Side-chain changes in a minibinder for the copper chaperone PCu(A)C

The site on PCu(A)C, a copper chaperone from Parasphingopyxis, poses a problem of mixed chemistry. Flexible, greasy methionines lie on its strands among polar side chains, with arginines and glycine-containing loops nearby. A binder, here 65 residues long, has to cover nonpolar surface while accommodating charges and hydrogen-bonding groups. All structures and binding effects described here come from calculation, without measurement, and may be mistaken.

Target sequence, possibly one domain of the protein: MRYALLAGFAAIALSACSQGADEAPADPVENAWVRLPAVDGRPAAAYFTLHGGDAGDTLIAVDSERVASIELHETTMEGGAMRMRPIMSVDIPAGETIAFEPGGRHAMLFGVDPEVTAGTNLTLHFRFDSGRDVSIEAATIDAGDDAPAQESGQDHGAH

Starting binder: QPFSKDPDDPDALYRSVKRHLPGQLNDTFLSYFRKVKDAEDPAERRRLMFILFEYVYHLLPPELQ

Predicted structure:
């Protein structure tokens, strides 16, 4: 009985996962998505998950052809008050994961191309201090869409 | 300062939004605000306040940030 389960899993897993193009390590970025602003001309917010992989790395910039500039920010507490602070880079130690999620770390997207509308994927380019460049398709949602759970579970549709 | 930064006073944040961003008292804001008010765990309530604060802060005109 116990051995029948092992045969089924092995065949599917090998054909689906291990033969990813390029044999790259686990993706350093996953689950990227963007909340578009409710008011034109205001910034959008992007969220994603960073993985340090075997060696660790440092995220130093995010950009997109459809966005004029991108800044990394975090919401913290200081002196009993909520504060919004810019962060210039993000260290991700080896084997660790750093989440960008609502209410914490986020990317502010200034000057998003008006042609980017909800349901249109937005390509984000992640530059790391190691010299890695990673591009990922971020799903876009309207400001009115309620998606707090989306920021952590979006990897299944990796585009 | 009229825009509240108090993580434990959601009504002060509501009044700040009403004063500075009246058009943002929309279904999205009210849904998050209700989740804050309904949260029973103080740590969870504060986490939800951070989400609501982030959302409205980025909607402020640059001169108010």

The binder meets the target mainly through its third helix and N-terminal loop. Each round is compared with the working design, the best so far, which changes only when a variant improves on it. Mutations always refer to the binder.

In round 1, p.Leu59Ala is predicted to be neutral. Leu59, on the third helix, makes a backbone hydrogen bond with target Arg42, which alanine only grazes. Binder Phe53 and His58 also lose their packing against target Met84. These contacts appear dispensable in this setting, and leucine stays.

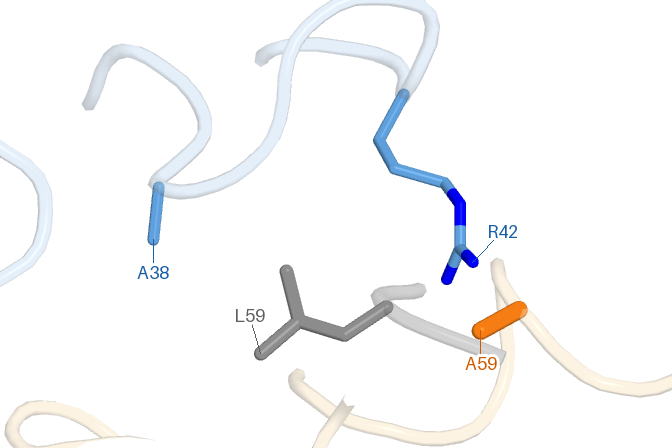
The p.Leu59Ala site beside target Ala38 and Arg42, with the old side chain gray, the new one orange and target residues blue. The close-ups each come from a single predicted structure, whose polar contacts are dashed; the text goes by what most predictions agree on, which may be fewer bonds.

Round 2 introduces p.Phe50Val, and predicted affinity is essentially unchanged. The phenyl ring, also on the third helix, covers target Thr75, Thr76, Met77, Met82 and Gly103; the smaller valine gives up Thr76 and Met77. Binder Glu54 stops packing on target Tyr47 but gains hydrogen bonds to Thr75, His106 and the Gly104 backbone, which may compensate. The mutation is not kept.

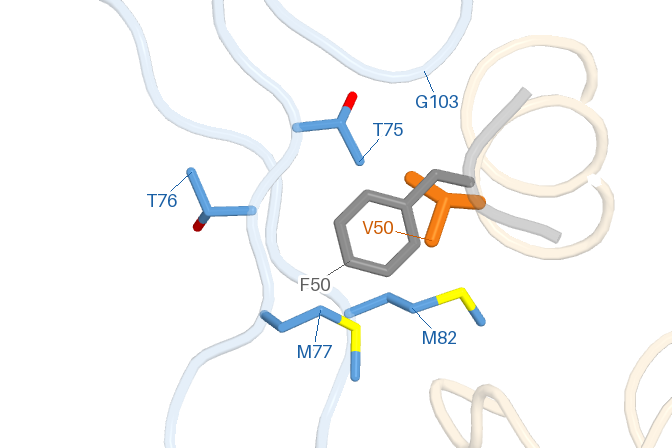
Mutation p.Phe50Val with target Thr75, Thr76, Met77, Met82 and Gly103.

With p.Pro7Tyr, round 3 gives a large predicted loss. Pro7, in the N-terminal loop, rests against target Met77 and Met82, whereas the tyrosine variant cannot be placed reliably on the target. Proline offers a compact nonpolar ring and restrains the backbone, and either property could matter.

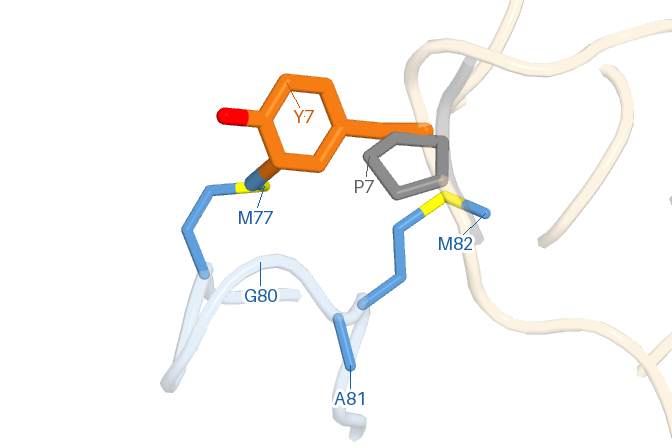
Mutation p.Pro7Tyr near target Met77, Gly80, Ala81 and Met82.

The mutation in round 4, p.Glu54Tyr, is strongly disfavored by the calculation. From the middle of the third helix, Glu54 hydrogen-bonds to target Tyr47 and the Gly103 backbone while lying against Met84, Pro102 and His106. No trustworthy complex emerges with tyrosine. A bulky, neutral ring probably cannot reproduce the fit of a carboxylate among these polar groups.

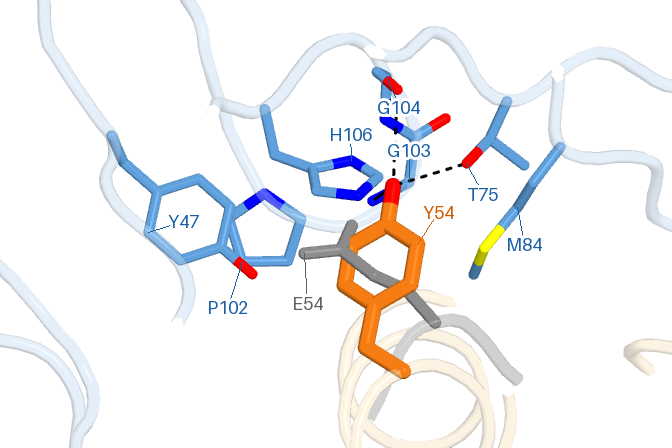
Mutation p.Glu54Tyr amid target Tyr47, Met84, Pro102, Gly103 and His106.

Round 5 tests p.Phe53Met, for which predicted binding is much weaker. Phe53 sits on target Thr75, Met82 and Met84, and with methionine the binder's position becomes uncertain. Nonpolar character alone seems insufficient: a flat, rigid ring may give the target's flexible methionines a better surface to settle against.

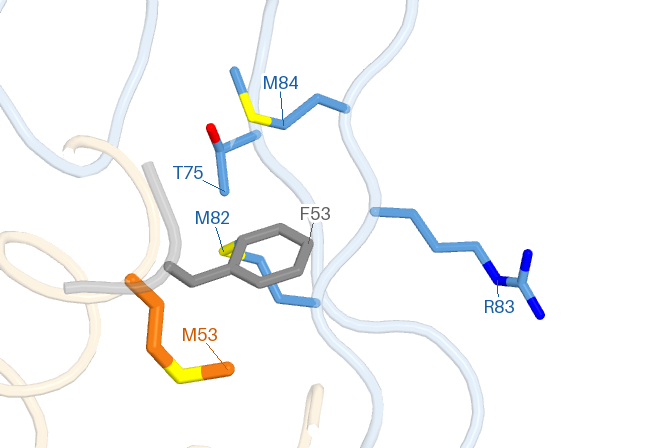
Mutation p.Phe53Met facing target Thr75, Met82, Arg83 and Met84.

In round 6, p.Gln24Tyr makes no appreciable predicted difference. The loop residue Gln24 only skims target Ala38 and Val39. Tyrosine packs against Val39, and binder His58 picks up target His73, but the added contact brings no evident benefit, so glutamine remains.

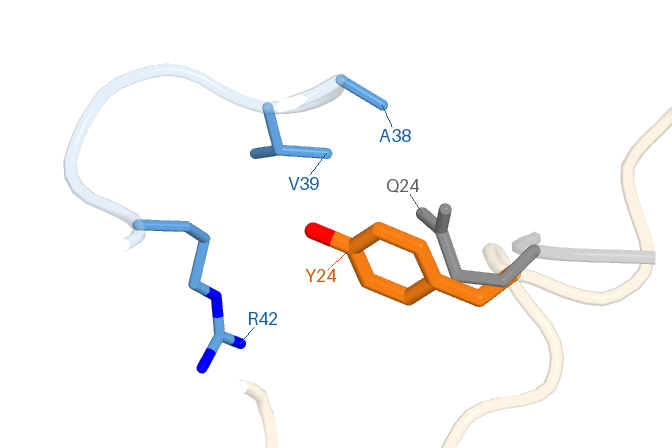
Mutation p.Gln24Tyr next to target Ala38, Val39 and Arg42.

Round 7 makes p.Glu54Arg, which is predicted to be severely deleterious. Glutamate's bonds to target Tyr47 and Gly103 give way to a complex too uncertain to interpret. Arginine is longer, positively charged and a hydrogen-bond donor. Taken with the tyrosine result, this suggests a site suited to a modestly sized acceptor.

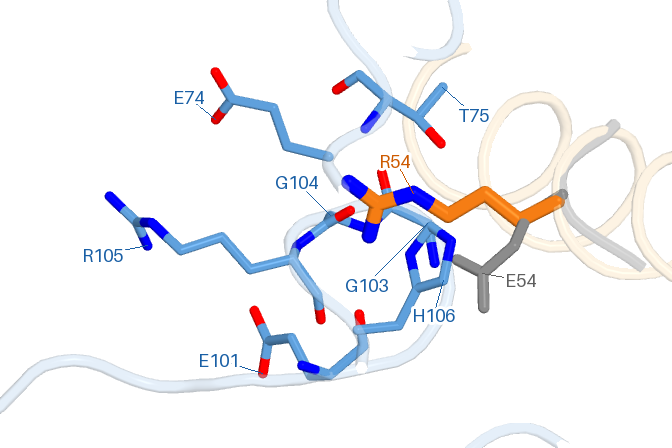
Mutation p.Glu54Arg, with the variant laid onto the earlier design's pose, near target Glu74, Thr75, Glu101, Gly103 and His106.

For p.Lys5Trp, in round 8, predicted affinity is lower. Lys5, in the N-terminal loop, forms a backbone-to-backbone hydrogen bond with target Met82 and holds its positive charge near Arg83. Tryptophan preserves the bond, removes the charge and packs on Met82, while binder Phe53 gains contact with Arg83. These seemingly helpful changes do not explain the loss, and lysine stays.

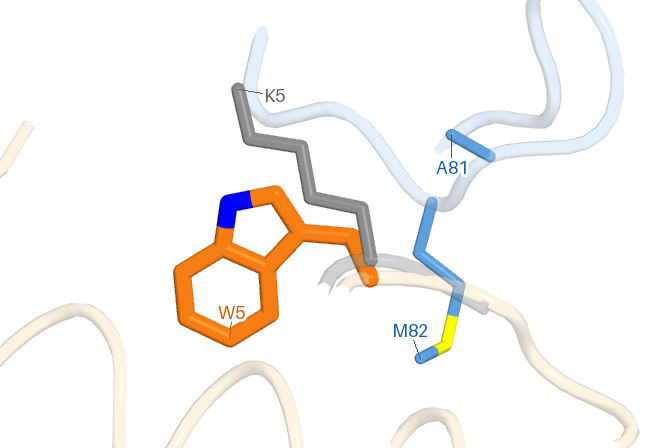
Mutation p.Lys5Trp alongside target Ala81 and Met82.

Round 9, p.Phe50Tyr, yields a predicted loss. The ring still reaches target Met77, Met82 and Gly103 but leaves Thr75 and Thr76. The added hydroxyl finds no hydrogen-bond partner on the target and may displace the ring. Since valine is tolerated and retains Thr75, nonpolar contact there may count for more than aromaticity.

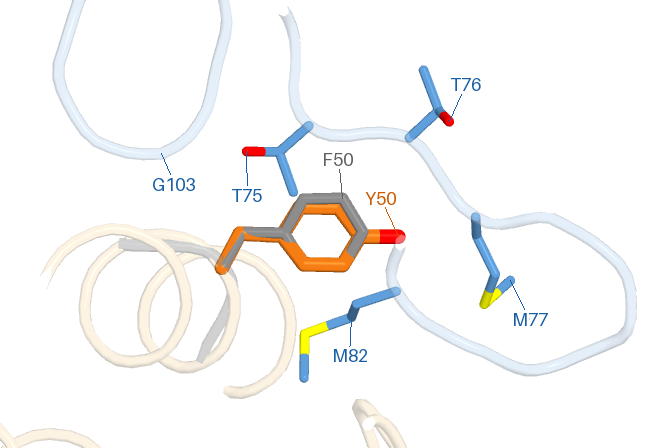
Mutation p.Phe50Tyr over target Thr75, Thr76, Met77, Met82 and Gly103.

In round 10, p.Tyr55Arg is favored by the calculation. Tyr55, on the third helix, packs against target Arg35. Arginine does so too, despite the like charge, and reaches the backbone of target Ala143 with a hydrogen bond. Binder Leu59 exchanges its backbone bond to target Arg42 for packing, and binder His58 stops packing on target His106. The new bond could contribute, although it does not persist in later models, leaving the cause uncertain. Arg55 enters the working design.

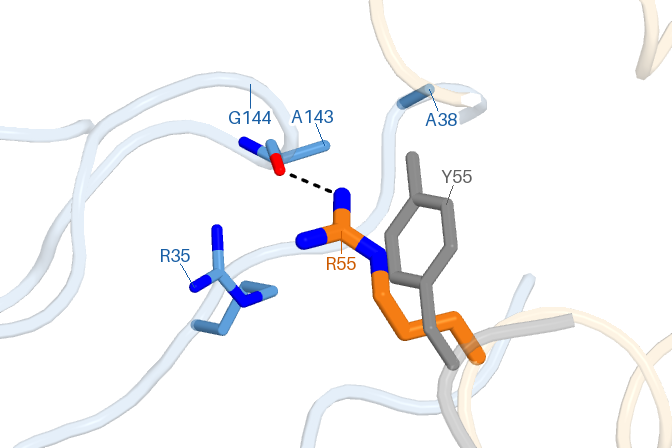
Mutation p.Tyr55Arg with target Arg35, Ala38, Ala143 and Gly144.

Round 11 pairs p.Lys5Ile with p.His58Leu, and predicted binding is stronger. Ile5 keeps the backbone bond to target Met82, packs against that residue and removes the charge near Arg83. On the third helix, Leu58 gives up histidine's hydrogen bond to target His106 and its contact with Met84, retaining Met108. Among smaller adjustments, binder Ser4 and Phe53 gain packing on target Arg83, while Phe53 leaves Met84. Aliphatic side chains plausibly suit these methionines, but neither mutation can be credited alone, particularly as tryptophan at position 5 makes similar contacts with a predicted loss. Both are carried forward.

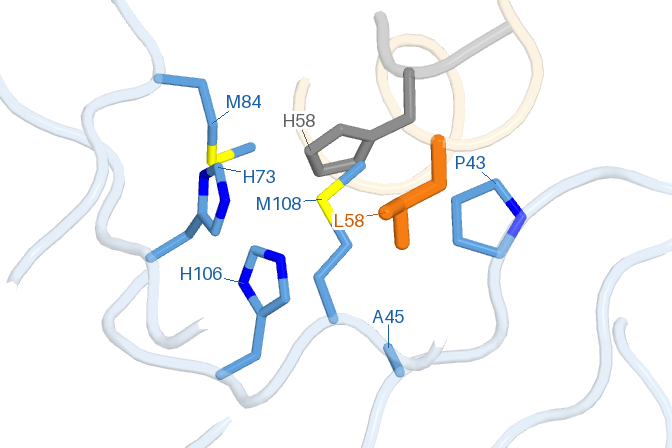
Mutation p.His58Leu near target Pro43, Ala45, His73, Met84, His106 and Met108.

Round 12 combines p.Pro2Tyr and p.Arg47Ile, and predicted affinity is lower. At the binder's N terminus, tyrosine packs on target Arg83 as proline does. Position 47, on the third helix, has no stable target contact with either side chain. Binder Ser4 loses Arg83, and Glu54 loses a hydrogen bond it has acquired to target His106. The cost may therefore be indirect and cannot be assigned to either mutation. Neither is retained.

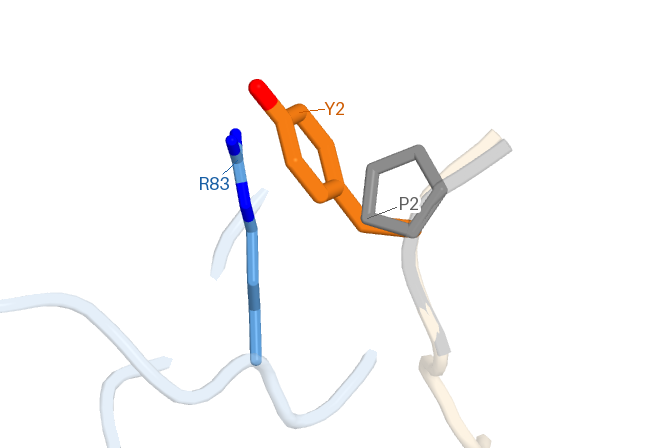
Mutation p.Pro2Tyr against target Arg83.

In round 13, p.Phe53Gly is heavily disfavored by the calculation. The ring now lies on target Thr75, Met82 and Arg83, whereas glycine makes only glancing contact with Met82 and Met84. Binder Ser4 and Tyr57 also separate from target Arg83 and Met108, respectively. Glycine may loosen the helix, but the methionine result likewise points to a need for the ring.

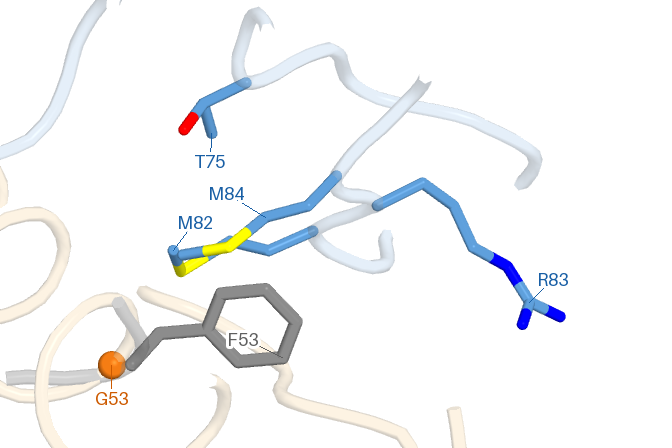
Mutation p.Phe53Gly opposite target Thr75, Met82, Arg83 and Met84.

Together, p.Leu58Ile and p.Leu59Tyr give a large predicted loss in round 14. Isoleucine still touches target Met108. In the working design, Leu59 packs on target Val39 and again has its backbone bond to Arg42; tyrosine keeps both, adding packing on Arg42 and a hydrogen bond to the Ala38 backbone. The contacts do not account for the result. Isoleucine's branching near the helix backbone or tyrosine's bulk might impose strain.

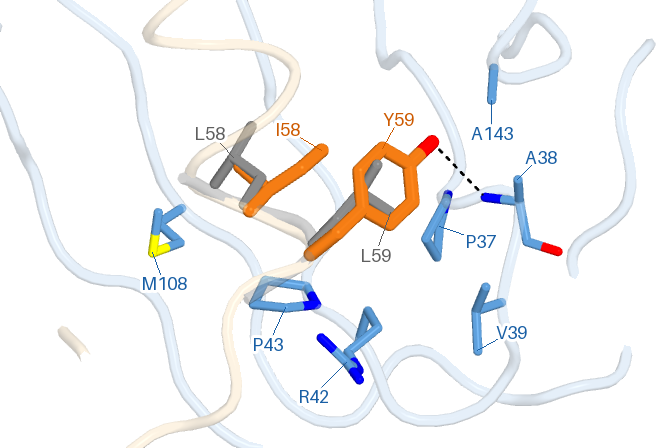
Mutations p.Leu58Ile and p.Leu59Tyr with target Ala38, Val39, Arg42 and Met108.

Round 15 brings p.Leu58Ser and p.Leu60Pro, a pair predicted to be highly deleterious. Leu58 packs on target Met108, and Leu60, just beyond the helix, brushes Arg42. The variant has no dependable binding position. Serine removes nonpolar surface and proline may distort the end of the helix, but their effects cannot be separated.

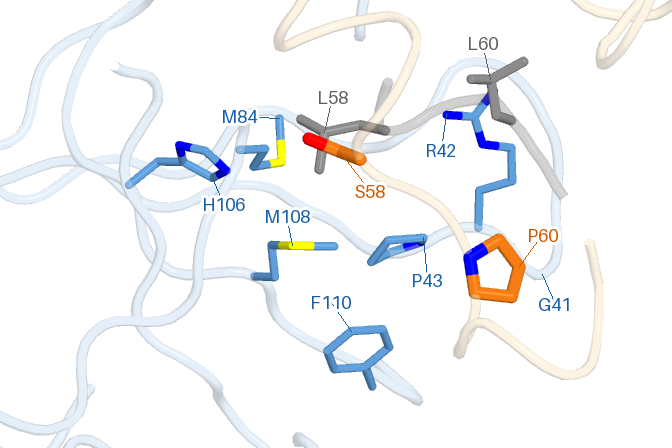
Mutations p.Leu58Ser and p.Leu60Pro near target Arg42, Pro43, His106 and Met108.

With p.Arg55Glu and p.Leu59Phe in round 16, predicted binding is far weaker. Charge reversal might seem to suit target Arg35, yet the binder shifts, and Glu55 instead packs on target Pro37, Ala38 and Arg42, hydrogen-bonding to the Ala38 and Val39 backbone. Phe59 lies on target Arg42 and Pro43, without leucine's Val39 contact or backbone bond. Binder Gln24 and Asn26 also engage this loop, while Glu54 loses packing on target Tyr47 and Pro102, and Ser4 leaves Arg83. The binder appears to trade central contacts for peripheral ones, through either mutation or both.

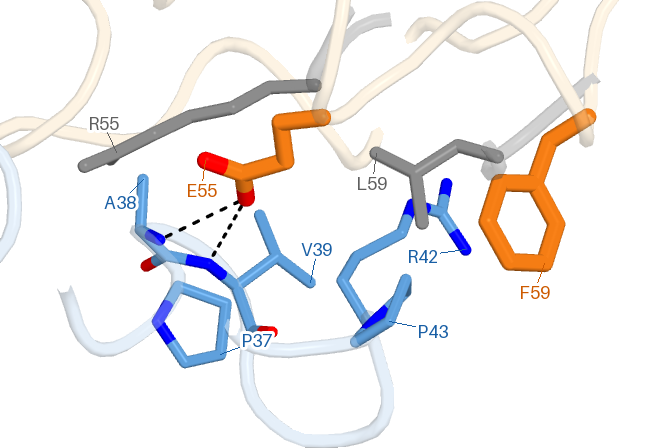
Mutations p.Arg55Glu and p.Leu59Phe, with the old binder laid onto the new pose, beside target Pro37, Ala38, Val39, Arg42 and Pro43.

The best design overall is that of round 11, carrying p.Lys5Ile, p.Tyr55Arg and p.His58Leu. Its predicted binding is much stronger than that of the starting binder, and its interface is modelled with confidence.

Final binder: QPFSIDPDDPDALYRSVKRHLPGQLNDTFLSYFRKVKDAEDPAERRRLMFILFERVYLLLPPELQ

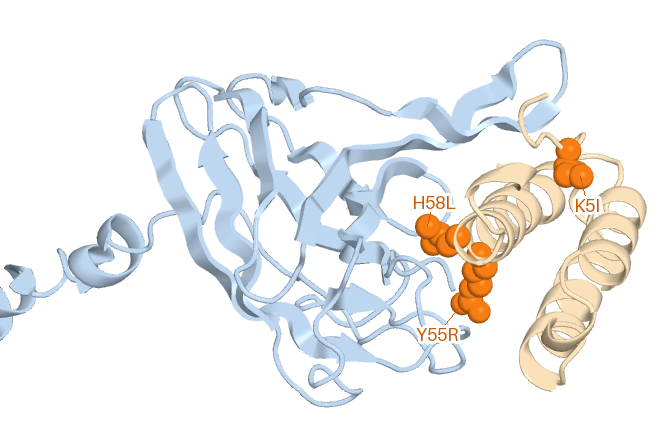
The whole final complex, with the target pale blue, the binder pale orange and side chains that differ from the start as orange spheres.

For this target, the predictions favor a nonpolar face around a precisely placed carboxylate. Binder Glu54 bonds to target Tyr47, His106 and the Gly103 backbone. Beside it, the Phe53 ring and a nonpolar residue at position 50, phenylalanine or valine, cover target Thr75 and Met82. The binder's N-terminal loop supplies Pro7 against target Met77 and Met82, together with a backbone bond from position 5. Ile5 and Leu58 are favored as a pair, against target Met82 and Met108, and arginine is preferred to tyrosine at binder position 55 despite the nearby target Arg35.

The predictions argue against replacing binder Pro7, Phe53 or Glu54, adding a hydroxyl at position 50, or placing tryptophan at position 5. Aromatic residues at position 59 are disfavored in the combinations tried, and extra contacts with the target loop from Ala38 to Arg42 bring no predicted gain by themselves.